Side-chain preferences of a minibinder modelled against a TfoX N-terminal domain-containing protein

A phenylalanine on a loop was the most distinctive residue of the site studied here, offering an aromatic ring against which a binder's helices could rest. It belonged to a bacterial TfoX N-terminal domain-containing protein, and the site also took in neighbouring strands and a second loop rich in aromatic residues. All structures and binding effects described here were computed predictions, and none was measured.

The target sequence was: MKPNLKNKYLEKIQGIVFDARPRLSSSSHQLEFKNCFGAVAGYLDNQIFITCGKFGLALRLPPKSLDKLFEQRGVKTLKYFKNGHIKKEYAVIPKYLLEDKIGFKKLIDKSILFAKK

The starting design, a helical minibinder of 76 residues, was: NEEEEKEKKEKEYYYKQLLKLYEKLKKMAEEKKDEEVMEFVEDLKAFLELMKNGKKVSRDRMLFTFETVLDRLEQQ

A model of the two together, with the target as the first chain:
């Protein structure tokens, strides 16, 4: 195993989450980041809301949010393996949308809310 | 009640299937001495232990895991 690669995904996903929601870790929900089949995933009360790996950064989102998001350039379906199954509740977020701080905060809020269901 | 019994049977079905795939992947990883696949096997083992510990695991997490394990096997 190459622990530096997983540490890099962990640092990236934590940075993204804390930049968007710095007080999430002090909420009433249990926030955890764990290894997830070669990636790192973020969980709220045992529900995945975000994952980071070779594919980039993906959010778990409700269907209406996904439909709208897939209309934007560069948004892709999530596959953990190149020719593998599509993870239906997820979208891979391109860099320009990650850098849109106001827009990304709204997206991650929807992801967090969806995970609380 | 009937809904709880259906959920238990579905969970038991996924557990049995995932356990079979776990044993297959573990054997392959040990025979090839493939550390990357063995790490995948350890993550699958942790998920199987989560399923055993009595907490409900959503159908979406079971399906996510099952599809990911099948994809890993296709890479072998």
């Amino acid at each position: 195993m190459k622990p530096n690669l997983k540490n890099k995904y962990l640092e990236k996903i934590q940075g993204i989450v804390f930049d968007a929601r710095p007080r999430l870790s002090s909420s009433s929900h249990q926030l955890e980041f764990k290894n997830c089949f070669g990636a790192v995933a973020g969980y709220l009360d045992n529900q995945i809301f975000i994952t980071c790996g070779k594919f980039g950064l993906a959010l778990r989102l409700p269907p209406k949010s996904l439909d709208k998001l897939f209309e934007q350039r560069g948004v892709k379906t999530l596959k953990y393996f190149k020719n593998g199954h599509i993870k239906k509740e997820y979208a891979v977020i391109p860099k320009y949308l990650l850098e849109d701080k106001i827009g990304f905060k709204k997206l991650i809020d929807k992801s967090i809310l969806f995970a609380k269901k | 009640n009937e809904e709880e019994e259906k959920e238990k049977k579905e969970k038991e079905y996924y557990y049995k299937q995932l356990l079979k795939l776990y044993e297959k992947l573990k054997k392959m990883a040990e025979e090839k001495k493939d550390e990357e696949v063995m790490e995948f096997v350890e993550d699958l083992k942790a998920f199987l232990e989560l399923m055993k510990n009595g907490k409900k695991v959503s159908r979406d997490r079971m399906l996510f895991t099952f599809e990911t394990v099948l994809d890993r096997l296709e890479q072998q």

In the starting model, that phenylalanine, target Phe37, lay against binder Phe40 and Asp43 from helix 2 and Thr65 and Thr68 from helix 3. Helix 3 also ran along the target loop bearing Tyr80, Phe81, His85 and Lys87. Each mutant was made from and compared with the incumbent, the best design up to that point.

The double mutant p.Arg61Phe/p.Arg72Glu, in helix 3, was predicted to be neutral and was not retained. Binder Arg61 had rested on target Tyr43 and hydrogen-bonded to the backbone of Asn46. Phenylalanine gave up that bond but reached target Cys36 and Ile48 as well as Tyr43, so added nonpolar contact may have offset the loss. Binder Glu72 lay against target Phe81, as the arginine had.

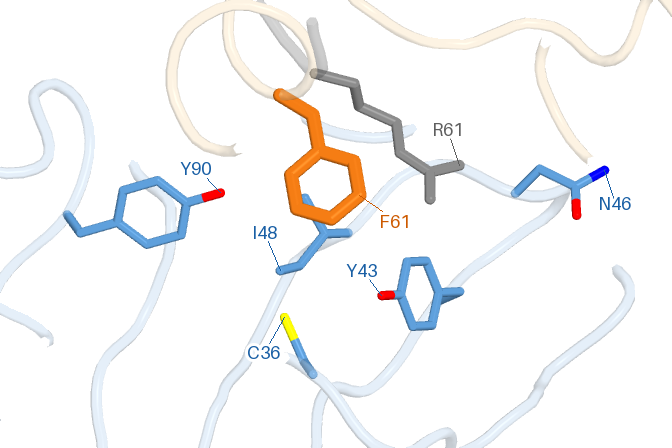
The p.Arg61Phe substitution near target Cys36, Tyr43, Asn46 and Ile48, with the old side chain gray, the new one orange and target residues blue. Here and below, any dashes link polar atoms that lie close in one sampled model; a bond that most other predictions lack is treated as absent in the text.

For p.Phe64Tyr, also in helix 3, the predicted effect was negative. Binder Phe64 had sat among target Tyr80, Lys87 and Tyr90, with a backbone hydrogen bond to Lys87. Tyrosine kept these neighbours, added Cys36 and bonded to Tyr80 instead, while binder Glu39 lost its salt bridge to target Lys6. This mixture of gains and losses offered no clear cause, and the starting design stood.

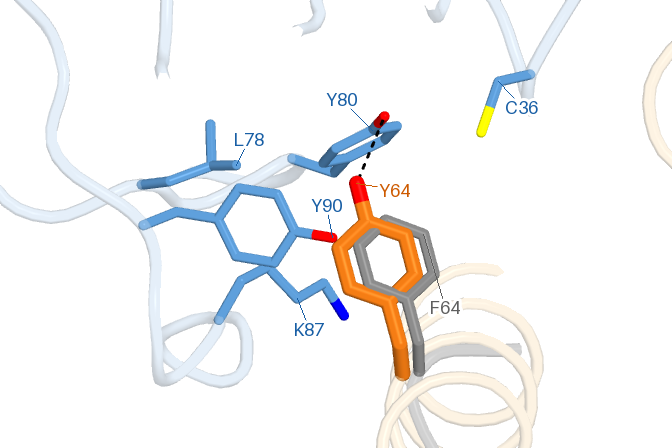
The p.Phe64Tyr substitution among target Cys36, Tyr80, Lys87 and Tyr90.

The helix 3 substitution p.Glu74Ala was predicted to be tolerated, leaving the incumbent in place. Neither side chain made a lasting contact with the target, which probably explained why removing the charge mattered little.

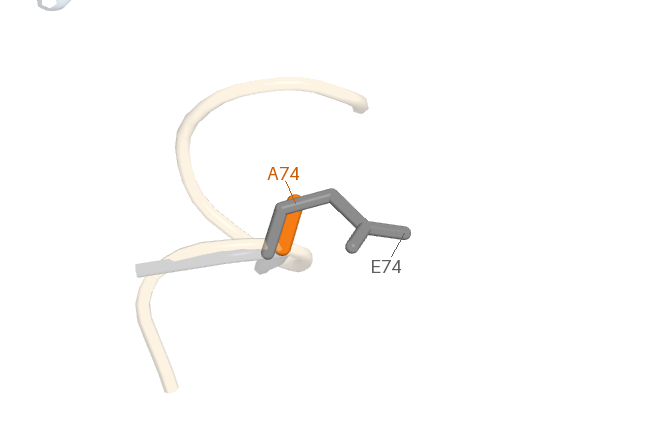
The p.Glu74Ala substitution, with no target residue close enough to be drawn.

In helix 2, p.Phe40Tyr scored about level with the incumbent and was set aside. Binder Phe40 had touched target Phe37 and Phe81, whereas tyrosine, in a shifted pose, met Cys36 and Phe37 and hydrogen-bonded to the backbone of Asn35. Binder Glu36 and Val37 moved onto target Phe37, binder Asp43 left it to pair with target Lys34, and the bridge to target Lys6 disappeared. These exchanges apparently balanced out.

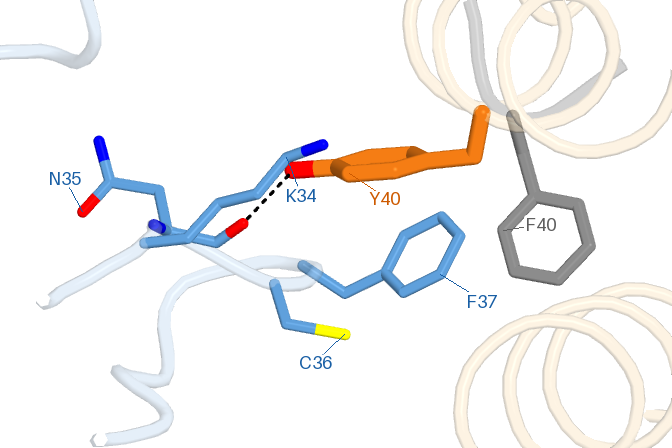
The p.Phe40Tyr substitution beside target Asn35, Cys36 and Phe37, with the old binder laid onto the new pose.

The helix 2 pair p.Glu39Leu/p.Asp43Val was predicted to be deleterious. Binder Glu39 had paired with target Lys6, and binder Asp43 had both touched target Phe37 and hydrogen-bonded to its backbone. The mutant could not be placed reliably on the target. Aliphatic side chains cannot make those polar bonds, a plausible cause, although the two substitutions were not separated.

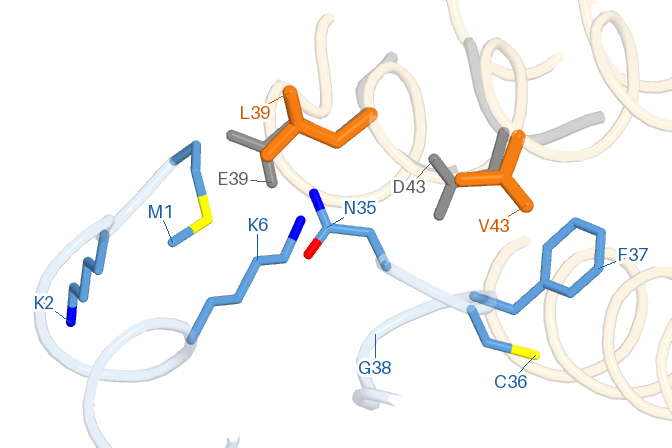
The p.Glu39Leu/p.Asp43Val mutant laid onto the earlier pose, near target Lys6, Asn35 and Phe37.

In the loop between helices 2 and 3, p.Ser58Thr was predicted to be neutral. Serine had only grazed target Gln47, and threonine, with its extra methyl group, settled against it. That small addition did not displace the incumbent.

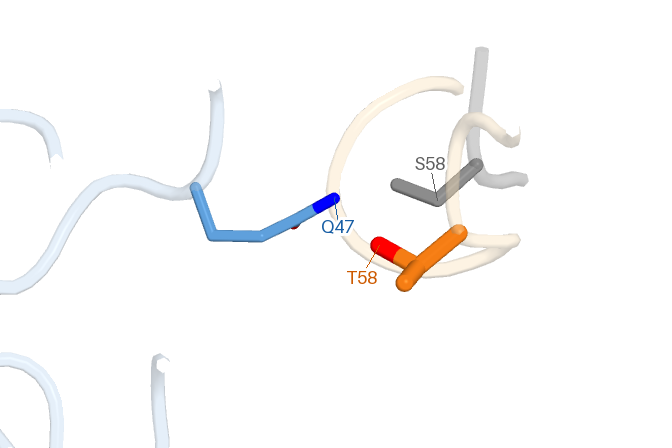
The p.Ser58Thr substitution beside target Gln47.

Shortening a helix 2 acid through p.Glu35Asp had essentially no predicted effect. Binder Glu35 had hydrogen-bonded to the backbone of target Met1, while aspartate held no consistent contact. This bond to the end of the target chain therefore appeared dispensable.

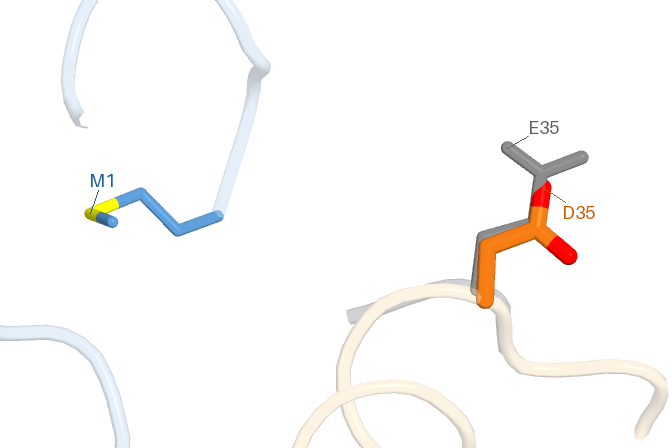
The p.Glu35Asp substitution near target Met1.

The loop substitution p.Lys56Pro was predicted to be beneficial, and this mutant became the incumbent. Neither residue engaged the target steadily, but the pose moved. Binder Glu36 gained contact with target Phe37, and binder Phe40 exchanged target Phe81 for Cys36. Binder Asp43 traded its bond to the target Phe37 backbone for a salt bridge with Lys34, and the bridge to target Lys6 was lost. Proline restricts the backbone and may have altered how the loop positioned the helices, though the contacts did not establish this.

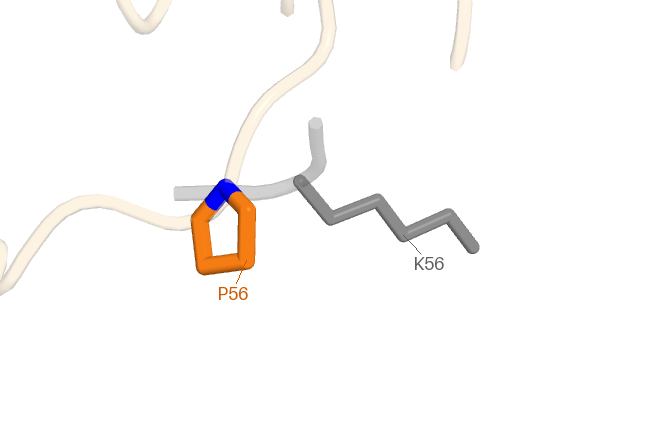
The p.Lys56Pro substitution, with the old binder laid onto the new pose and no target residue near enough to be drawn.

On this background, p.Phe40Tyr/p.Phe64Tyr was predicted to be severely damaging. In the incumbent, binder Phe40 lay against target Lys34, Cys36 and Phe37, and binder Phe64 was surrounded by target Cys36, Ala41, Ile48, Tyr80 and Lys87. With a hydroxyl added to each ring, no dependable pose emerged, so the decline could not be traced to particular contacts.

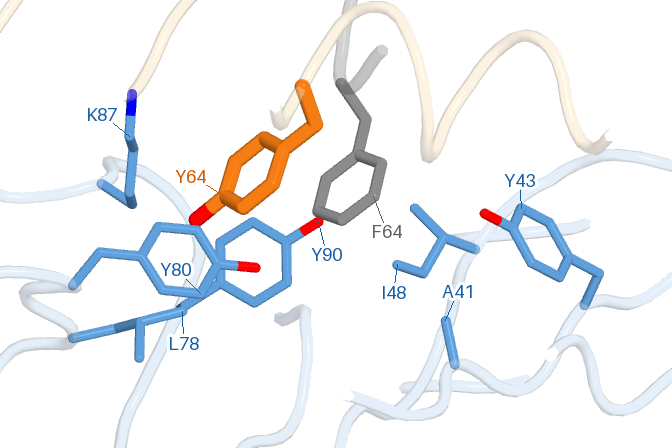
The p.Phe64Tyr substitution of the double mutant, among target Ala41, Ile48, Tyr80 and Lys87.

Taken alone, p.Phe64Tyr scored below the same incumbent, though less far below than the pair. Tyrosine hydrogen-bonded to target Tyr80 and kept the phenylalanine's neighbours except Cys36. Binder Glu67 gained a salt bridge with target Lys87, while binder Thr68 parted from target Phe81. In this setting, the new polar bonds may not have repaid the lost packing.

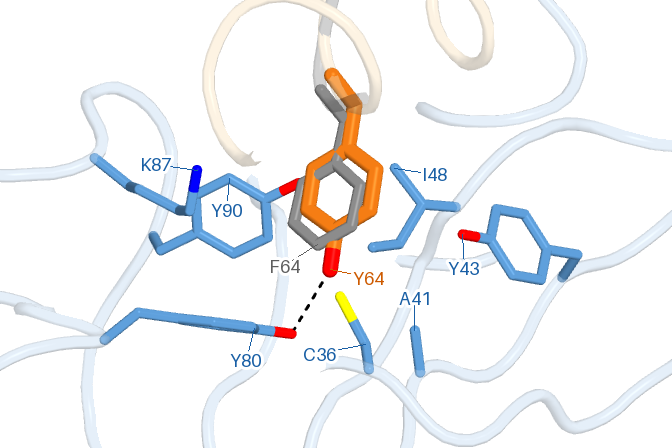
The p.Phe64Tyr substitution with target Cys36, Ala41, Ile48, Tyr80 and Lys87.

The predicted effect of p.Arg61Ala, in helix 3, was strongly negative. In the incumbent, the arginine formed a salt bridge with target Glu32, leaned on Tyr43 and Asn46, and hydrogen-bonded to the latter. Alanine scarcely reached Tyr43 or Asn46, and new polar bonds farther along the helix did not compensate. Since phenylalanine had been tolerated here in an earlier double mutant, loss of bulk seemed a likelier cause than loss of charge alone.

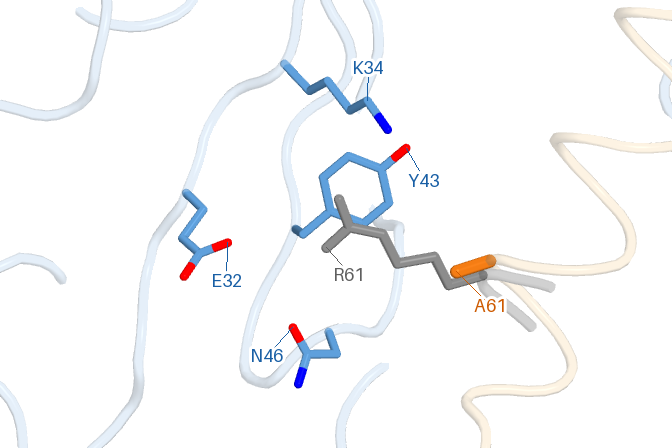
The p.Arg61Ala substitution near target Glu32, Lys34, Tyr43 and Asn46.

The mutant p.Phe40Tyr/p.Arg72Ile, spanning helices 2 and 3, was predicted to be advantageous, and both substitutions were carried forward with Pro56. The pose shifted, with binder Tyr40 lying on target Phe37 and Phe81 where phenylalanine had met Lys34, Cys36 and Phe37. Binder Ile72 touched the same two rings, as arginine had. Binder Asp43 left target Lys34 to rest on Asn35 and Phe37 and regain its bond to the Phe37 backbone, while binder Glu36 lost its contact with that ring and binder Ser58 its bond to target Asn46. An uncharged, branched side chain at position 72 plausibly suited this aromatic patch, but neither substitution was tested alone on this background.

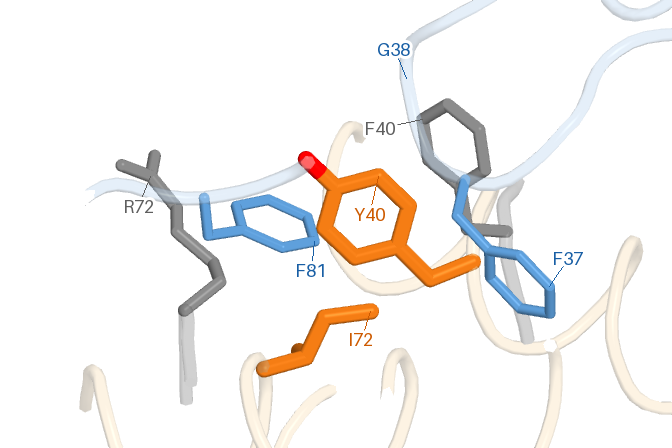
The p.Phe40Tyr/p.Arg72Ile substitutions beside target Phe37, Gly38 and Phe81, with the old binder laid onto the new pose.

Back in the loop, p.Pro56Thr was predicted to be neutral, and proline was kept. Both residues merely brushed target Asn46. Whatever had been gained by replacing lysine thus did not seem to require proline's rigid ring, at least in this incumbent.

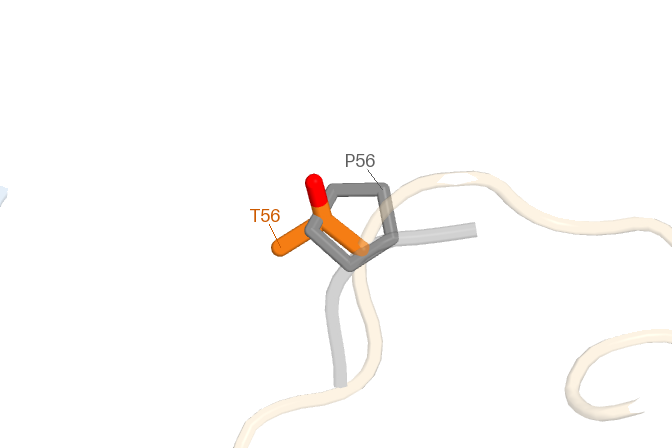
The p.Pro56Thr substitution, with no target residue within drawing distance.

The helix 3 charge reversals p.Glu67Lys/p.Asp71Arg scored far below the incumbent. Binder Glu67 had touched target His85 and paired with Lys87, while binder Asp71 had nestled against target Gly84 and His85, hydrogen-bonding to the histidine's backbone and side chain. The mutant's placement was uncertain. Basic side chains would be expected to forfeit those bonds and repel target Lys87, though the share of each substitution remained unknown.

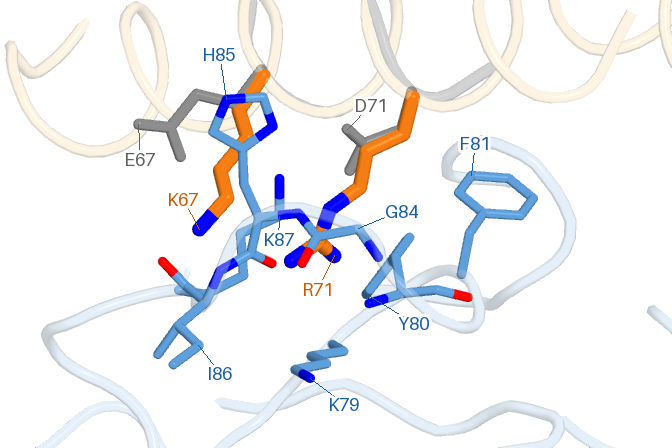
The p.Glu67Lys/p.Asp71Arg mutant laid onto the earlier pose, near target Gly84, His85 and Lys87.

Nearby in helix 3, p.Leu70Phe was predicted to be tolerated but was not adopted. The larger ring lay against target His85, which leucine had hardly reached. Binder Tyr40 meanwhile lost touch with target Phe81, so one contact may simply have replaced another.

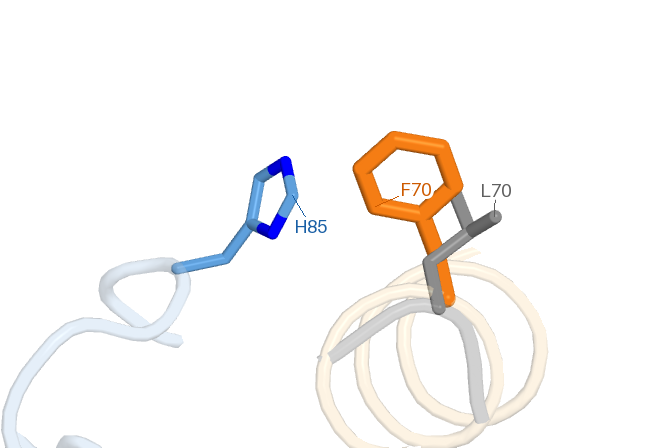
The p.Leu70Phe substitution beside target His85.

The helix 2 mutant p.Leu50Gln scored on a par with the incumbent, which was retained. Glutamine turned a glancing contact with target Asn46 into a hydrogen bond, and binder Leu70 closed on target His85. Hydrogen bonds at an interface edge compete with water, which might explain the lack of gain.

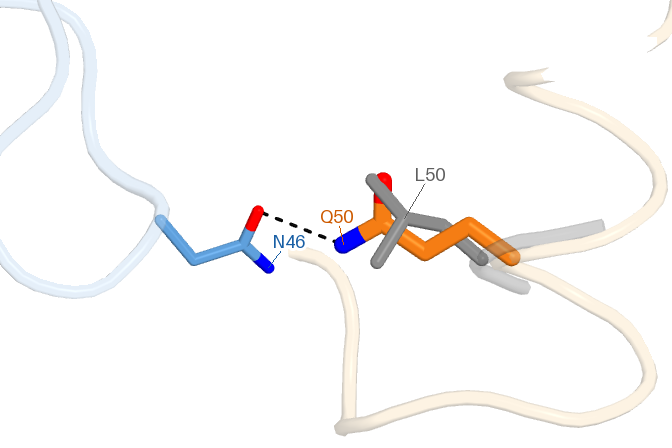
The p.Leu50Gln substitution beside target Asn46.

Enlarging residues in helices 2 and 3 with p.Leu44Phe/p.Val69Ile was predicted to be highly deleterious. Both positions touched target Phe37 before and after, but binder Ile72 lost its contact with that ring. The added volume may have crowded the space around the ring or disturbed packing between the helices, and neither substitution could be singled out.

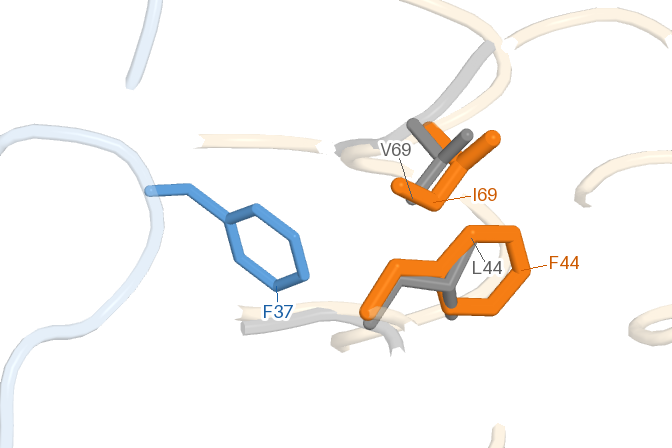
The p.Leu44Phe/p.Val69Ile substitutions around target Phe37.

Introduced into the incumbent carrying Tyr40, Pro56 and Ile72, p.Phe64Tyr had a positive predicted effect and was carried forward. Tyrosine preserved the ring's contacts with target Cys36, Ile48, Tyr80, Lys87 and Tyr90, and a hydrogen bond to Tyr80 replaced the backbone bond to Lys87. Binder Thr68 moved from target Phe81 to Tyr80, and binder Leu70 met target His85. Binder Tyr40 lost target Phe81, and binder Glu67 its bridge to target Lys87. The bond to Tyr80 had also formed in both unfavorable single mutants, so it could not alone explain the reversal. The shifted pose may have accommodated the hydroxyl better.

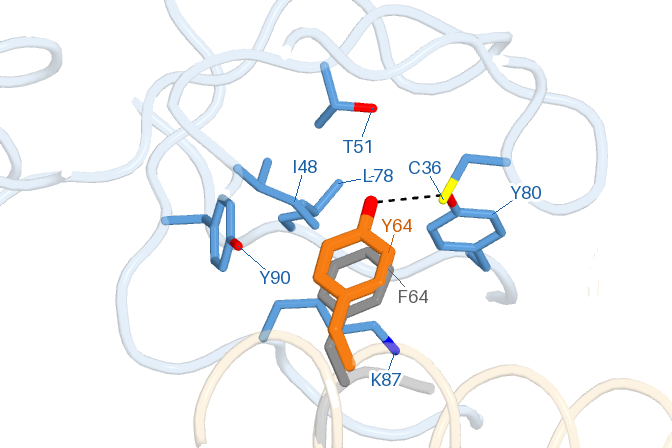
The p.Phe64Tyr substitution among target Cys36, Ile48, Tyr80, Lys87 and Tyr90.

Near the start of helix 3, p.Asp60Ser was predicted to be very damaging and was rejected. Binder Asp60 had lain against target Arg60 and Tyr90, forming a salt bridge with the former and a hydrogen bond with the latter, despite the nearby negative charge of target Glu89. Serine hydrogen-bonded to target Arg60 and Glu89 but lost the ion pair and the Tyr90 contact. Those interactions apparently outweighed any relief from repulsion.

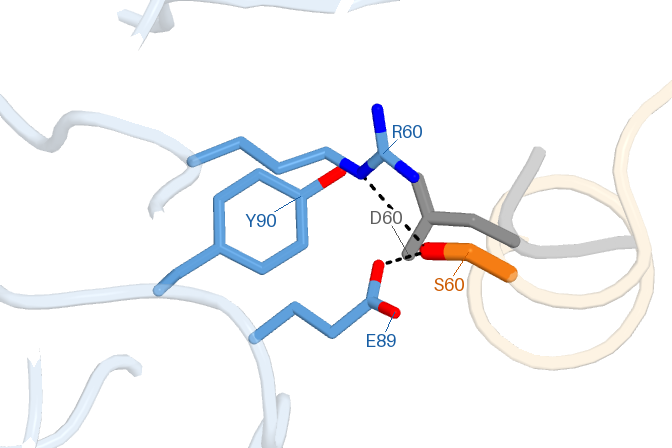
The p.Asp60Ser substitution near target Arg60, Glu89 and Tyr90.

The best design overall was therefore p.Phe40Tyr/p.Lys56Pro/p.Phe64Tyr/p.Arg72Ile, which scored far above the starting design and had a confidently predicted interface.

Its sequence was: NEEEEKEKKEKEYYYKQLLKLYEKLKKMAEEKKDEEVMEYVEDLKAFLELMKNGKPVSRDRMLYTFETVLDILEQQ

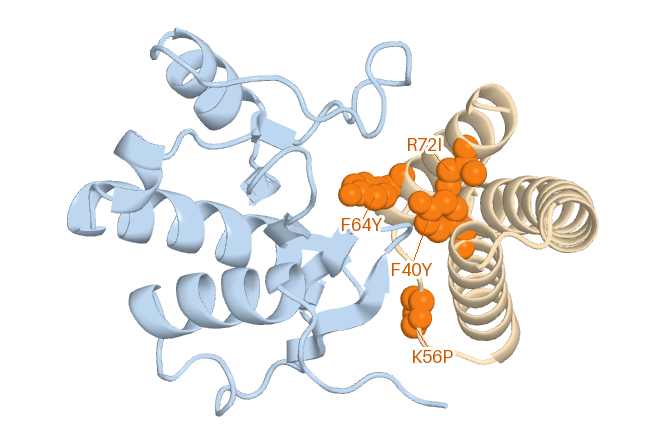
The whole final complex, with the target pale blue, the binder pale orange and the side chains that differ from the start shown as orange spheres.

Taken together, the predictions favored a binder that surrounded target Phe37 with a close-fitting, largely nonpolar surface. Binder Tyr40, Leu44, Thr65, Thr68, Val69 and Ile72 supplied it, while binder Asp43 bonded to the adjoining target backbone. They also favored a large side chain at binder position 61, against target Tyr43, and an aromatic ring at position 64, beside target Tyr80. Tyrosine was preferred there only once Tyr40 and Ile72 were present. Acidic residues were favored at binder position 60, facing target Arg60 and Tyr90, and at positions 67 and 71 considered together, along the target's His85 loop. In the binder's own loop, proline was preferred to lysine at position 56, and threonine later served about as well.

The predictions disfavored trimming binder residue 60 to serine or 61 to alanine, reversing both charges at 67 and 71, enlarging 44 and 69 together, and making both 39 and 43 aliphatic. The peripheral substitutions tried at 35, 50, 58, 70 and 74 made little predicted difference, even when they added a contact.